Mutating a minibinder against a bacterial restriction endonuclease

The target is a bacterial restriction endonuclease: MLGSENRTVRKNGKEQVSLRTVREMHHEYVDAFRLKILNQLKCLNPYEFEKFCMNLLEVYGFIDLSVTQKSRDGGIDGFGKLKIGLAYMNVAFQCKRWNTGVVARKEIDAFRGAIQGEYEQGIFFTTSSFTKEAMNYSIKQGAVPVILIDGNMIVDFMIEKQFGIEHENLPIYINALDQILS

The starting minibinder is: MDRSLRLFLRFLRLVQRRARRKAREAADDDDDDDDDDDDDDDLKQYGRNFRAWLREIRELFRLSER

A model of the two together, with the target as the first chain:
């Protein structure tokens, strides 16, 4: 048997705010907040963005991180290590602060070529997004895997770790009087 | 489990979650257009490759505990 939900608040124009409306406004606020954070990242100069990505990786457990200007082919922006048991995985990363472009497969392939033979894993950051082809070719059997991090993922990481982001909790009260009057 | 590995696995799961969300959104746009079919195949393959790779990382961790 259905427990009847008679808590639907009829909106009478500007006189009442329903629980559904509060949740919708929160969703819209969060969407706008995330976009603002991403736009601020897009305003970083390339070196600032590289340092930001490095610091984000440190929060997720990567060690011995450094940003570099020079690679073998100029194809990496930094490197570090990740400890797995008693062994270390050498990791390289590249950062493309792109405001309007979509990162295509050729960028990923060039990065993979620059790290081949020296690193076991690559990480490619962008403030924009990746083509589906780039994603499909980023992790393949027999090739150095390249983890692709787009702008939305960067914001997700920042929120999860409260890295440059703070939060507060606001309670929402729900009328349940009818549950005790019956 | 090593703290660094735990953090790295969490990192990878967030990446995977976004990839799955993107694949779901592409499937929801599947109305009758041929271009939707190509997009779905690429994202499904990416998802399979990511899962296989994540299993390899977890196995590497399991062996490193020996």
């Amino acid at each position: 048997m259905l427990g009847s939900e008679n808590r639907t608040v009829r909106k009478n124009g500007k006189e009442q705010v329903s629980l559904r409306t509060v949740r919708e406004m929160h969703h819209e606020y969060v969407d706008a907040f995330r976009l603002k954070i991403l736009n601020q990242l897009k305003c970083l100069n390339p070196y600032e963005f590289e340092k930001f990505c490095m610091n984000l990786l440190e929060v997720y457990g990567f060690i011995d991180l450094s940003v570099t200007q020079k690679s073998r082919d100029g194809g990496i922006d930094g490197f570090g290590k990740l400890k797995i048991g008693l062994a270390y995985m050498n990791v390289a990363f590249q950062c493309k602060r792109w405001n309007t472009g979509v990162v295509a497969r050729k960028e990923i392939d060039a990065f993979r070529g620059a790290i081949q033979g020296e690193y076991e894993q690559g990480i490619f950051f962008t403030t924009s997004s990746f083509t589906k082809e780039a994603m499909n070719y980023s992790i393949k059997q027999g090739a150095v895997p390249v983890i692709l991090i787009d702008g939305n993922m960067i914001v997700d990481f920042m929120i999860e770790k409260q890295f440059g982001i703070e939060h507060e909790n606001l309670p929402i009260y729900i009328n349940a009087l009818d549950q005790i009057l019956s | 489990m090593d703290r660094s590995l735990r953090l790295f696995l969490r990192f990878l799961r967030l990446v995977q979650r976004r990839a799955r969300r993107k694949a779901r959104e592409a499937a929801d746009d599947d109305d009758d257009d041929d271009d939707d079919d190509d997009d779905d195949d690429d994202l499904k393959q990416y998802g399979r490759n990511f899962r296989a790779w994540l299993r390899e990382i977890r196995e590497l961790f399991r062996l490193s505990e020996r």

All structures and effects on binding here are a prediction model's presumably reasonable guesses, not measurements.

The first mutant carries Leu12Glu and Ala26Ser, both in the binder's first helix, where Leu12 rests on target Ile147 and Ala26 grazes target Lys132. Computed against the starting design, the pair is strongly negative for binding and is dropped. The mutant cannot be placed reliably on the target. The likelier culprit is the glutamate, which would put a charge against a hydrophobic side chain.

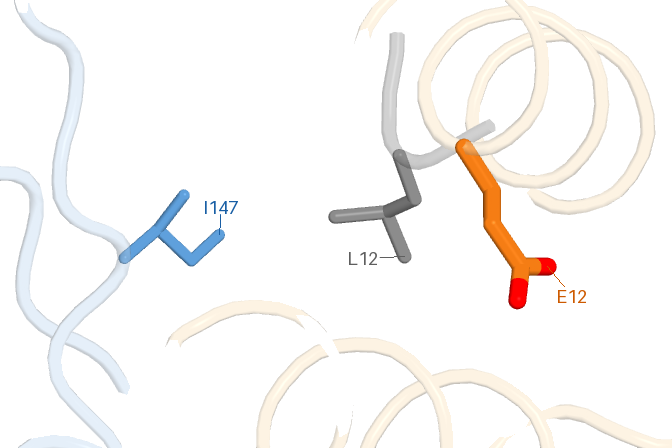
Leu12Glu, laid onto the earlier pose beside target Ile147, with the old side chain gray, the new one orange and target residues blue. Dashes in these pictures mark polar contacts in a single prediction; some don't hold up in repeat predictions, and the text doesn't count them.

Next come Phe8Tyr and Leu14Met. Binder Phe8 lies against target Phe62, Leu82 and Ile147, and binder Leu14 against target Phe157 and Glu160. Incorporating both is predicted to boost affinity, making this mutant the incumbent, the best design so far and the base for further mutations. Tyr8 trades Ile147 for a hydrogen bond to target Gln121, while Met14 adds target Asp156. Either the hydroxyl's polar partner or methionine's longer reach could explain the gain.

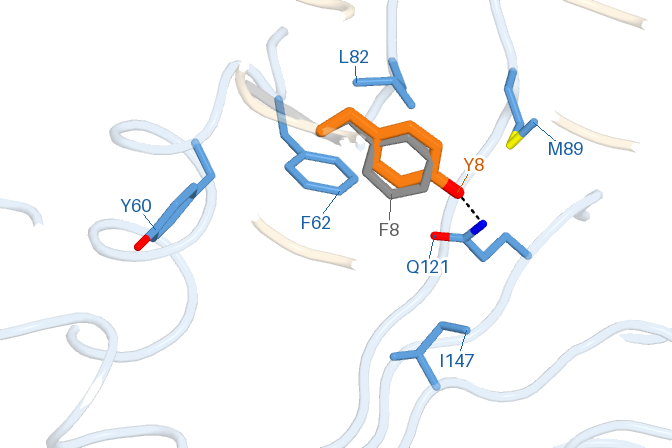
Phe8Tyr among target Phe62, Leu82, Gln121 and Ile147.

Met14Ile is then paired with Tyr46Asn. Met14 spans target Asp156, Phe157 and Glu160, while Tyr46, in the binder's second helix, covers target Met135 and Asn136. Of the two designs, the better predicted binder is by far the incumbent. Ile14 keeps the same partners, and Asn46 hydrogen-bonds to target Ser138 and the backbone of Met135 and Ile139. Those bonds may be poor compensation for losing a broad ring over Met135.

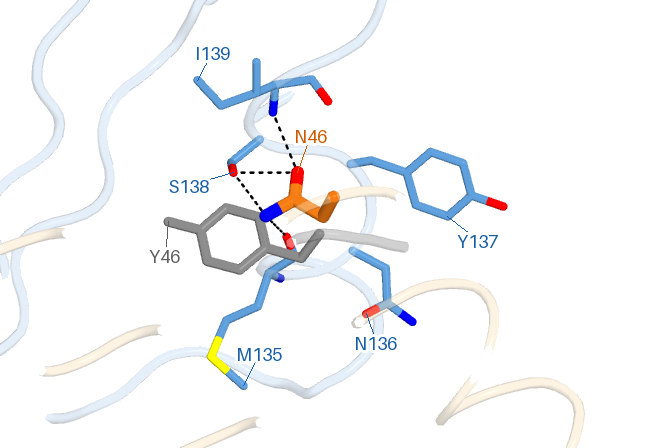
Tyr46Asn beside target Met135, Asn136, Ser138 and Ile139.

Another mutant combines Phe11Tyr, Tyr46His and Glu56Lys. Phe11 sits among target Leu57, Tyr60, Ile123, Ile149 and Phe157, Tyr46 lies on target Met135 and Asn136, and Glu56 has no consistent partner. For this binder, modelled association is heavily disfavored relative to the incumbent. No dependable complex emerges to show why, though burying a hydroxyl in the greasy pocket around position 11 could well be costly.

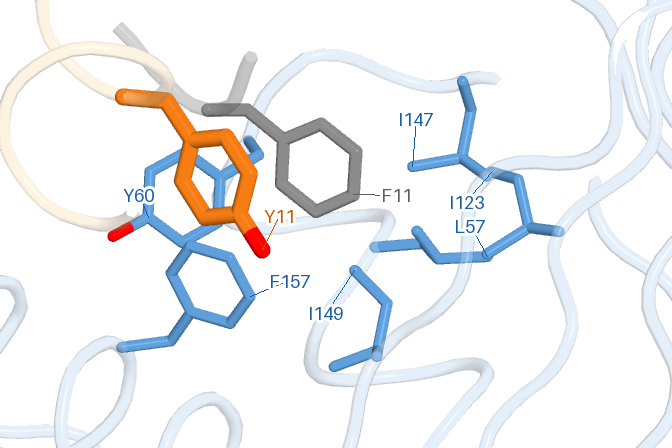
Phe11Tyr, laid onto the earlier pose among target Leu57, Tyr60, Ile123, Ile149 and Phe157.

Arg10Lys and Phe50Pro alter an arginine salt-bridged to target Glu160 and a ring that brushes target Ile139 and Ile147. Set against the incumbent, the computed outcome is sharply negative for binding. The binder finds no convincing position on the target. Lysine keeps the charge, so I suspect the proline, which lacks the amide hydrogen a helix needs and may distort the second helix.

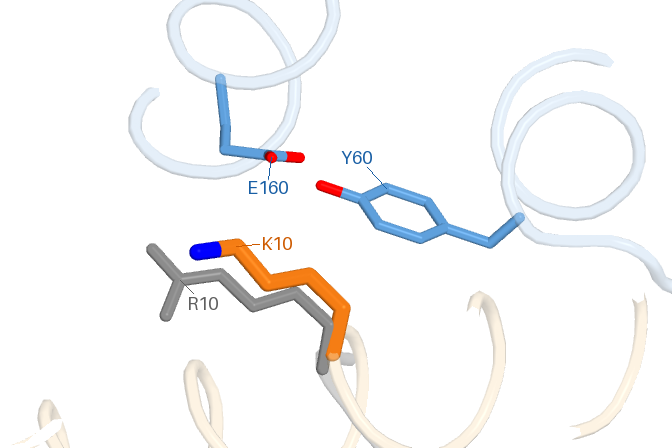
Arg10Lys near target Tyr60 and Glu160.

Ser4Gly, Arg18Asn and Trp53Phe come together. Ser4 skims target Gly61. Arg18 touches target Asn152 and Met153 and pairs with Asp156, but also lies near the target's positive Arg34. Trp53 contacts target Gln121, Ile139, Pro145 and Ile147. Incorporating all three is expected to raise affinity, and this becomes the incumbent. Gly4 remains peripheral, Asn18 keeps only Met153, and Phe53 keeps its hydrophobic partners while releasing Gln121. Relief of charge repulsion or a better-fitting ring may outweigh the lost salt bridge.

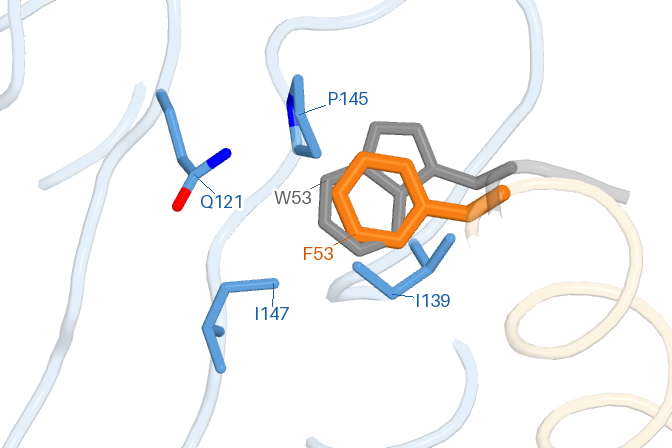
Trp53Phe with target Gln121, Ile139, Pro145 and Ile147.

Arg10Leu and Ser64Ala change the binder's partner for target Glu160 and a serine resting on target Ile84. Between mutant and incumbent, neither is predicted to bind better, so the incumbent stays. Leu10 lies against target Tyr60 and Glu160, and Ala64 still meets Ile84. The salt bridge seems dispensable, perhaps because nonpolar contact replaces it.

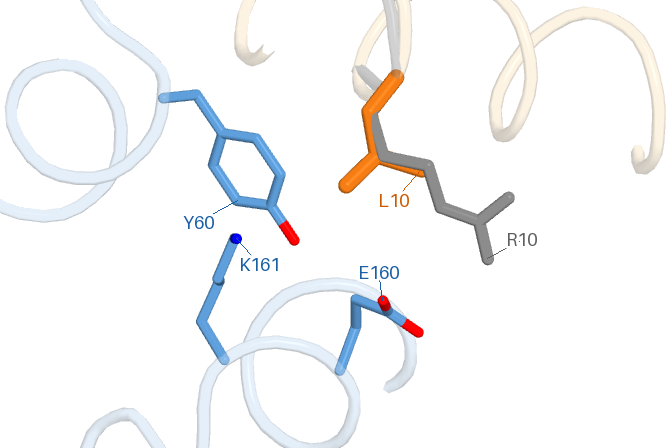
Arg10Leu near target Tyr60, Glu160 and Lys161.

The next mutations are Val15Trp and Tyr46Met. Val15 nestles against target Ile147 and Met153, and Tyr46 against target Met135 and Asn136. With these, predicted association is strongly disfavored relative to the incumbent. Trp15 adds target Ile139 and a hydrogen bond to the backbone of target Leu148, but Met46 scarcely reaches its partners, and binder Leu43 leaves target Lys132 and Met135. The bulky indole may wedge the second helix away, or methionine may fail to hold it down.

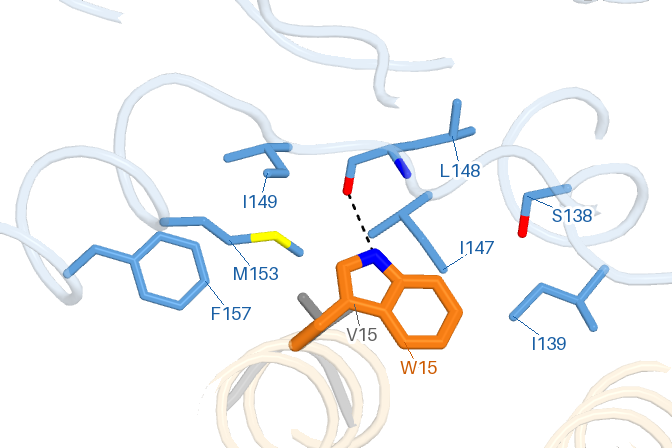
Val15Trp among target Ile139, Ile147, Leu148 and Met153.

Arg10Gln with Tyr46Leu revisits the salt bridge to target Glu160 and the ring over target Met135 and Asn136. Computed against the incumbent, the result is negative for binding. Gln10 hydrogen-bonds to target Glu160 and Lys161, while Leu46 holds only Met135. Binder Asp39 and Gln45 lose target Lys132 and Asn136, respectively, suggesting that leucine seats this stretch of helix less well.

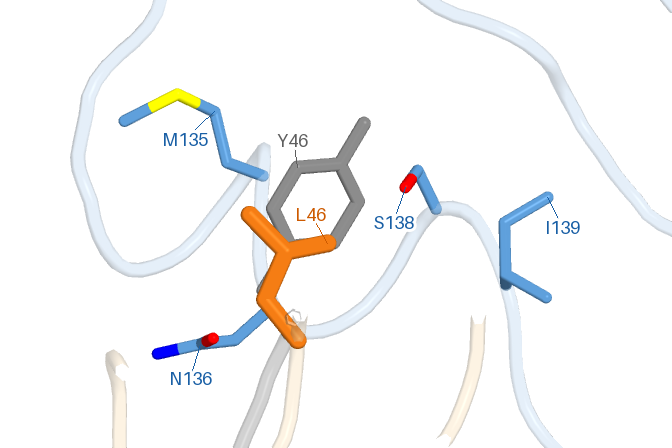
Tyr46Leu beside target Met135, Asn136, Ser138 and Ile139.

Met14Ile returns with Tyr46Arg, changing the residues over target Asp156, Phe157 and Glu160 and over target Met135 and Asn136. Incorporating them is predicted to reduce affinity greatly. Ile14 loses Asp156, and binder Lys22 slips off Met135. Arg46 keeps both of tyrosine's neighbors and hydrogen-bonds to Asn136, so the contacts hardly explain so large a drop. A flexible, charged chain may simply substitute poorly for a ring.

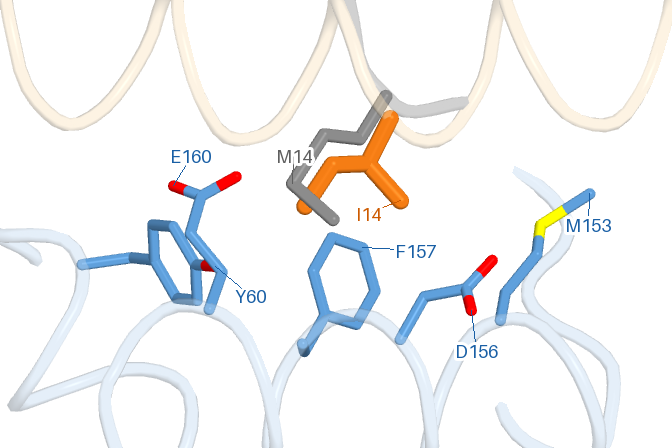
Met14Ile near target Asp156, Phe157 and Glu160.

Val15Ser, Lys22Leu and Tyr46His follow. Val15 contacts target Ile147 and Met153, Lys22 touches target Met135 and forms a salt bridge with target Asp150, and Tyr46 covers target Met135 and Asn136. The better modelled binder is the incumbent, by a wide margin. Ser15 and His46 make only glancing contacts, and Leu22 keeps Met135 without the salt bridge. Smaller, more polar residues at 15 and 46 probably leave hydrophobic surface poorly covered.

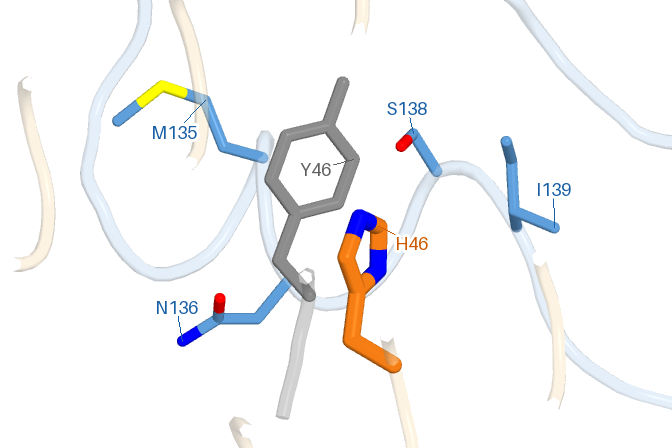
Tyr46His beside target Met135, Asn136, Ser138 and Ile139.

Leu7Asp and Leu60Arg replace one leucine lying on target Tyr60 and Gly61 and another on target Ile84. For this binder, predicted association is on par with the incumbent, which is retained. Asp7 only brushes Tyr60, while Arg60 forms a salt bridge with target Glu120 and binder Asp2 picks up Ile84. The new contacts plausibly offset the lost ones.

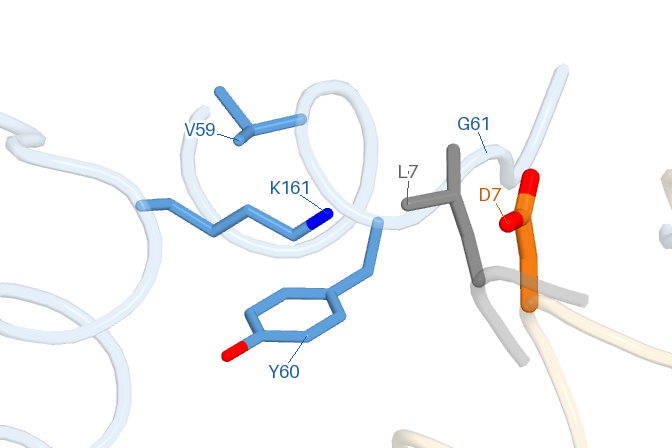
Leu7Asp near target Tyr60, Gly61 and Lys161.

Met14Gln and Tyr46Glu alter the methionine across target Asp156, Phe157 and Glu160 and the tyrosine on target Met135 and Asn136. Compared with the incumbent, the computed effect on binding is strongly negative. Gln14 hydrogen-bonds to Glu160 but loses Asp156, Glu46 retains only Met135, and binder Phe11 loses target Phe62. Both new side chains are costly to strip of water, which may matter beside Phe157 and Met135.

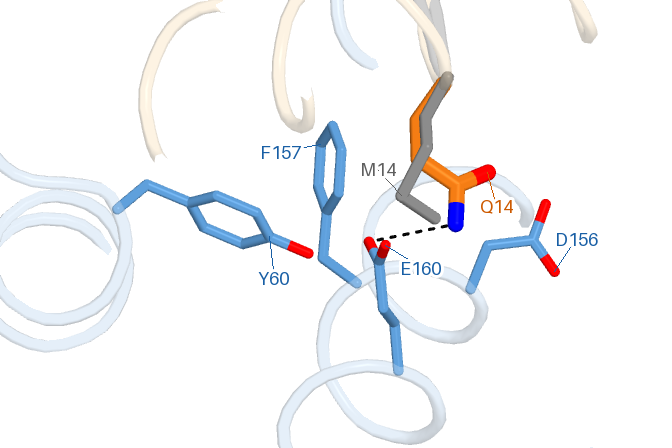
Met14Gln near target Asp156, Phe157 and Glu160.

With Leu7Gln and Asp39Glu, the residues changed are those touching target Tyr60 and Gly61 and target Lys132. Incorporating them is expected to leave affinity essentially unaltered, and neither is kept. Gln7 stays on Tyr60 and hydrogen-bonds to target Lys161, while Glu39 forms a salt bridge with Lys132. Such polar pairings are probably exposed enough that water competes for them.

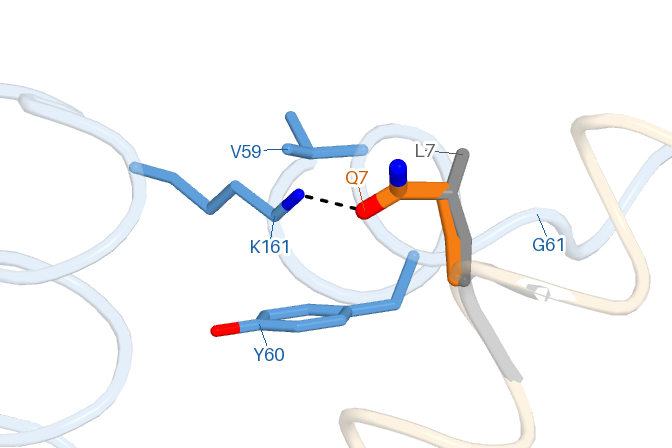
Leu7Gln near target Tyr60, Gly61 and Lys161.

Leu7Glu, Met14Ile and Lys22Leu all fall in the first helix. Leu7 touches target Tyr60 and Gly61, Met14 target Asp156, Phe157 and Glu160, and Lys22 target Met135 and Asp150. Neither design is the better predicted binder, so the incumbent stands. Glu7 pairs with target Lys161, Ile14 keeps methionine's partners, and Leu22 holds Met135. Binder Arg10 loses its salt bridge as binder Arg17 gains one with Asp156. Since Ile14 and Leu22 are tolerated here, the earlier losses involving them more likely arose at position 46 or from Val15Ser.

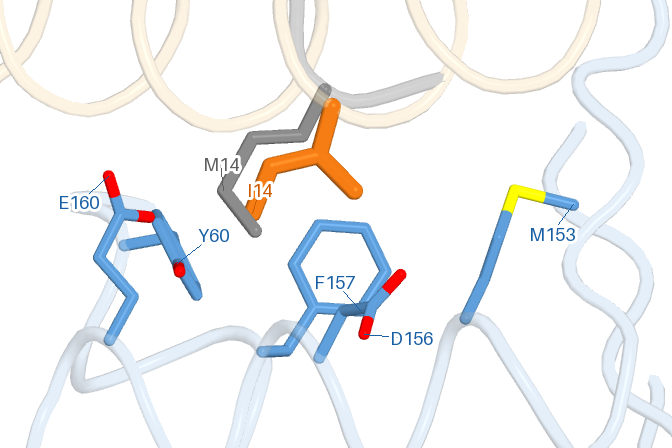
Met14Ile with target Tyr60, Met153, Asp156, Phe157 and Glu160.

Leu7Tyr, Leu43Phe and Phe50Trp enlarge side chains that rest, respectively, on target Tyr60 and Gly61, on Lys132 and Met135, and on Ile139. For this mutant, modelled association is greatly disfavored relative to the incumbent. Each new ring keeps the old partners, but binder Phe11, Asp39 and Gln45 lose target Phe62, Lys132 and Asn136, in that order. The added bulk may prop the helices off the surface, though no single mutation can be blamed.

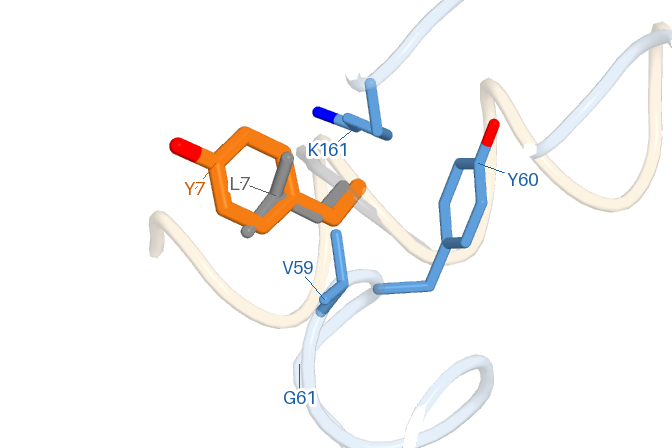
Leu7Tyr near target Tyr60, Gly61 and Lys161.

Asp42Leu and Phe61Ile both lie in the second helix. Asp42 touches target Lys132 and hydrogen-bonds to target Asn136, and Phe61 leans on target Ile84. Computed against the incumbent, the pair is positive for binding and is kept. Leu42 contacts the same residues without the hydrogen bond, and Ile61 only just reaches Ile84. The contacts do not explain the gain, although leucine may suit the aliphatic stem of Lys132 and favors a helix more than aspartate does.

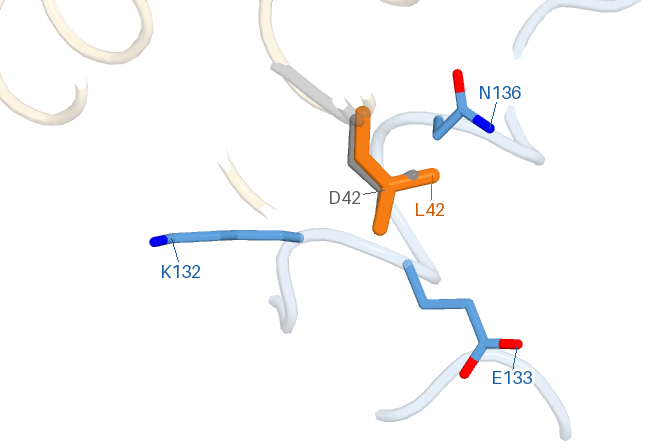
Asp42Leu beside target Lys132, Glu133 and Asn136.

That mutant is the best overall, with a confidently modelled interface and far better predicted binding than the start. It carries Ser4Gly, Phe8Tyr, Leu14Met, Arg18Asn, Asp42Leu, Trp53Phe and Phe61Ile: MDRGLRLYLRFLRMVQRNARRKAREAADDDDDDDDDDDDDDLLKQYGRNFRAFLREIRELIRLSER

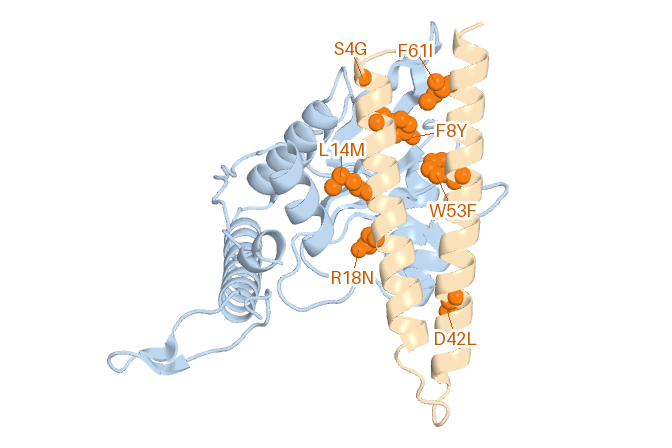
The final complex, with the target pale blue, the binder pale orange and side chains that differ from the start as orange spheres.

The predictions favor two helices presenting closely fitted, largely hydrophobic side chains. On the first, Phe11 fills the pocket lined by target Leu57, Tyr60, Phe62, Ile123, Ile147, Ile149 and Phe157. Around it, the preferred binder has a tyrosine at 8 that hydrogen-bonds to target Gln121, a nonpolar residue at 14 over target Phe157, a compact one at 15 against target Ile147 and Met153, and a neutral residue at 18, where arginine approaches target Arg34.

On the second helix, they favor tyrosine at 46 over target Met135 and Asn136; every mutant replacing it fares worse, though none changes it alone. Phenylalanines at 50 and 53 suit the patch around target Ile139, and leucines at 42 and 43 suit target Lys132. Binder positions 7, 10, 22, 39, 60 and 64 accept some variation, but new salt bridges at these edges bring no evident predicted gain. The changes to avoid, all inferred from combined mutations, are added polarity at 11, 12 or 15, extra bulk at 15, 43 or 50, and proline within the second helix.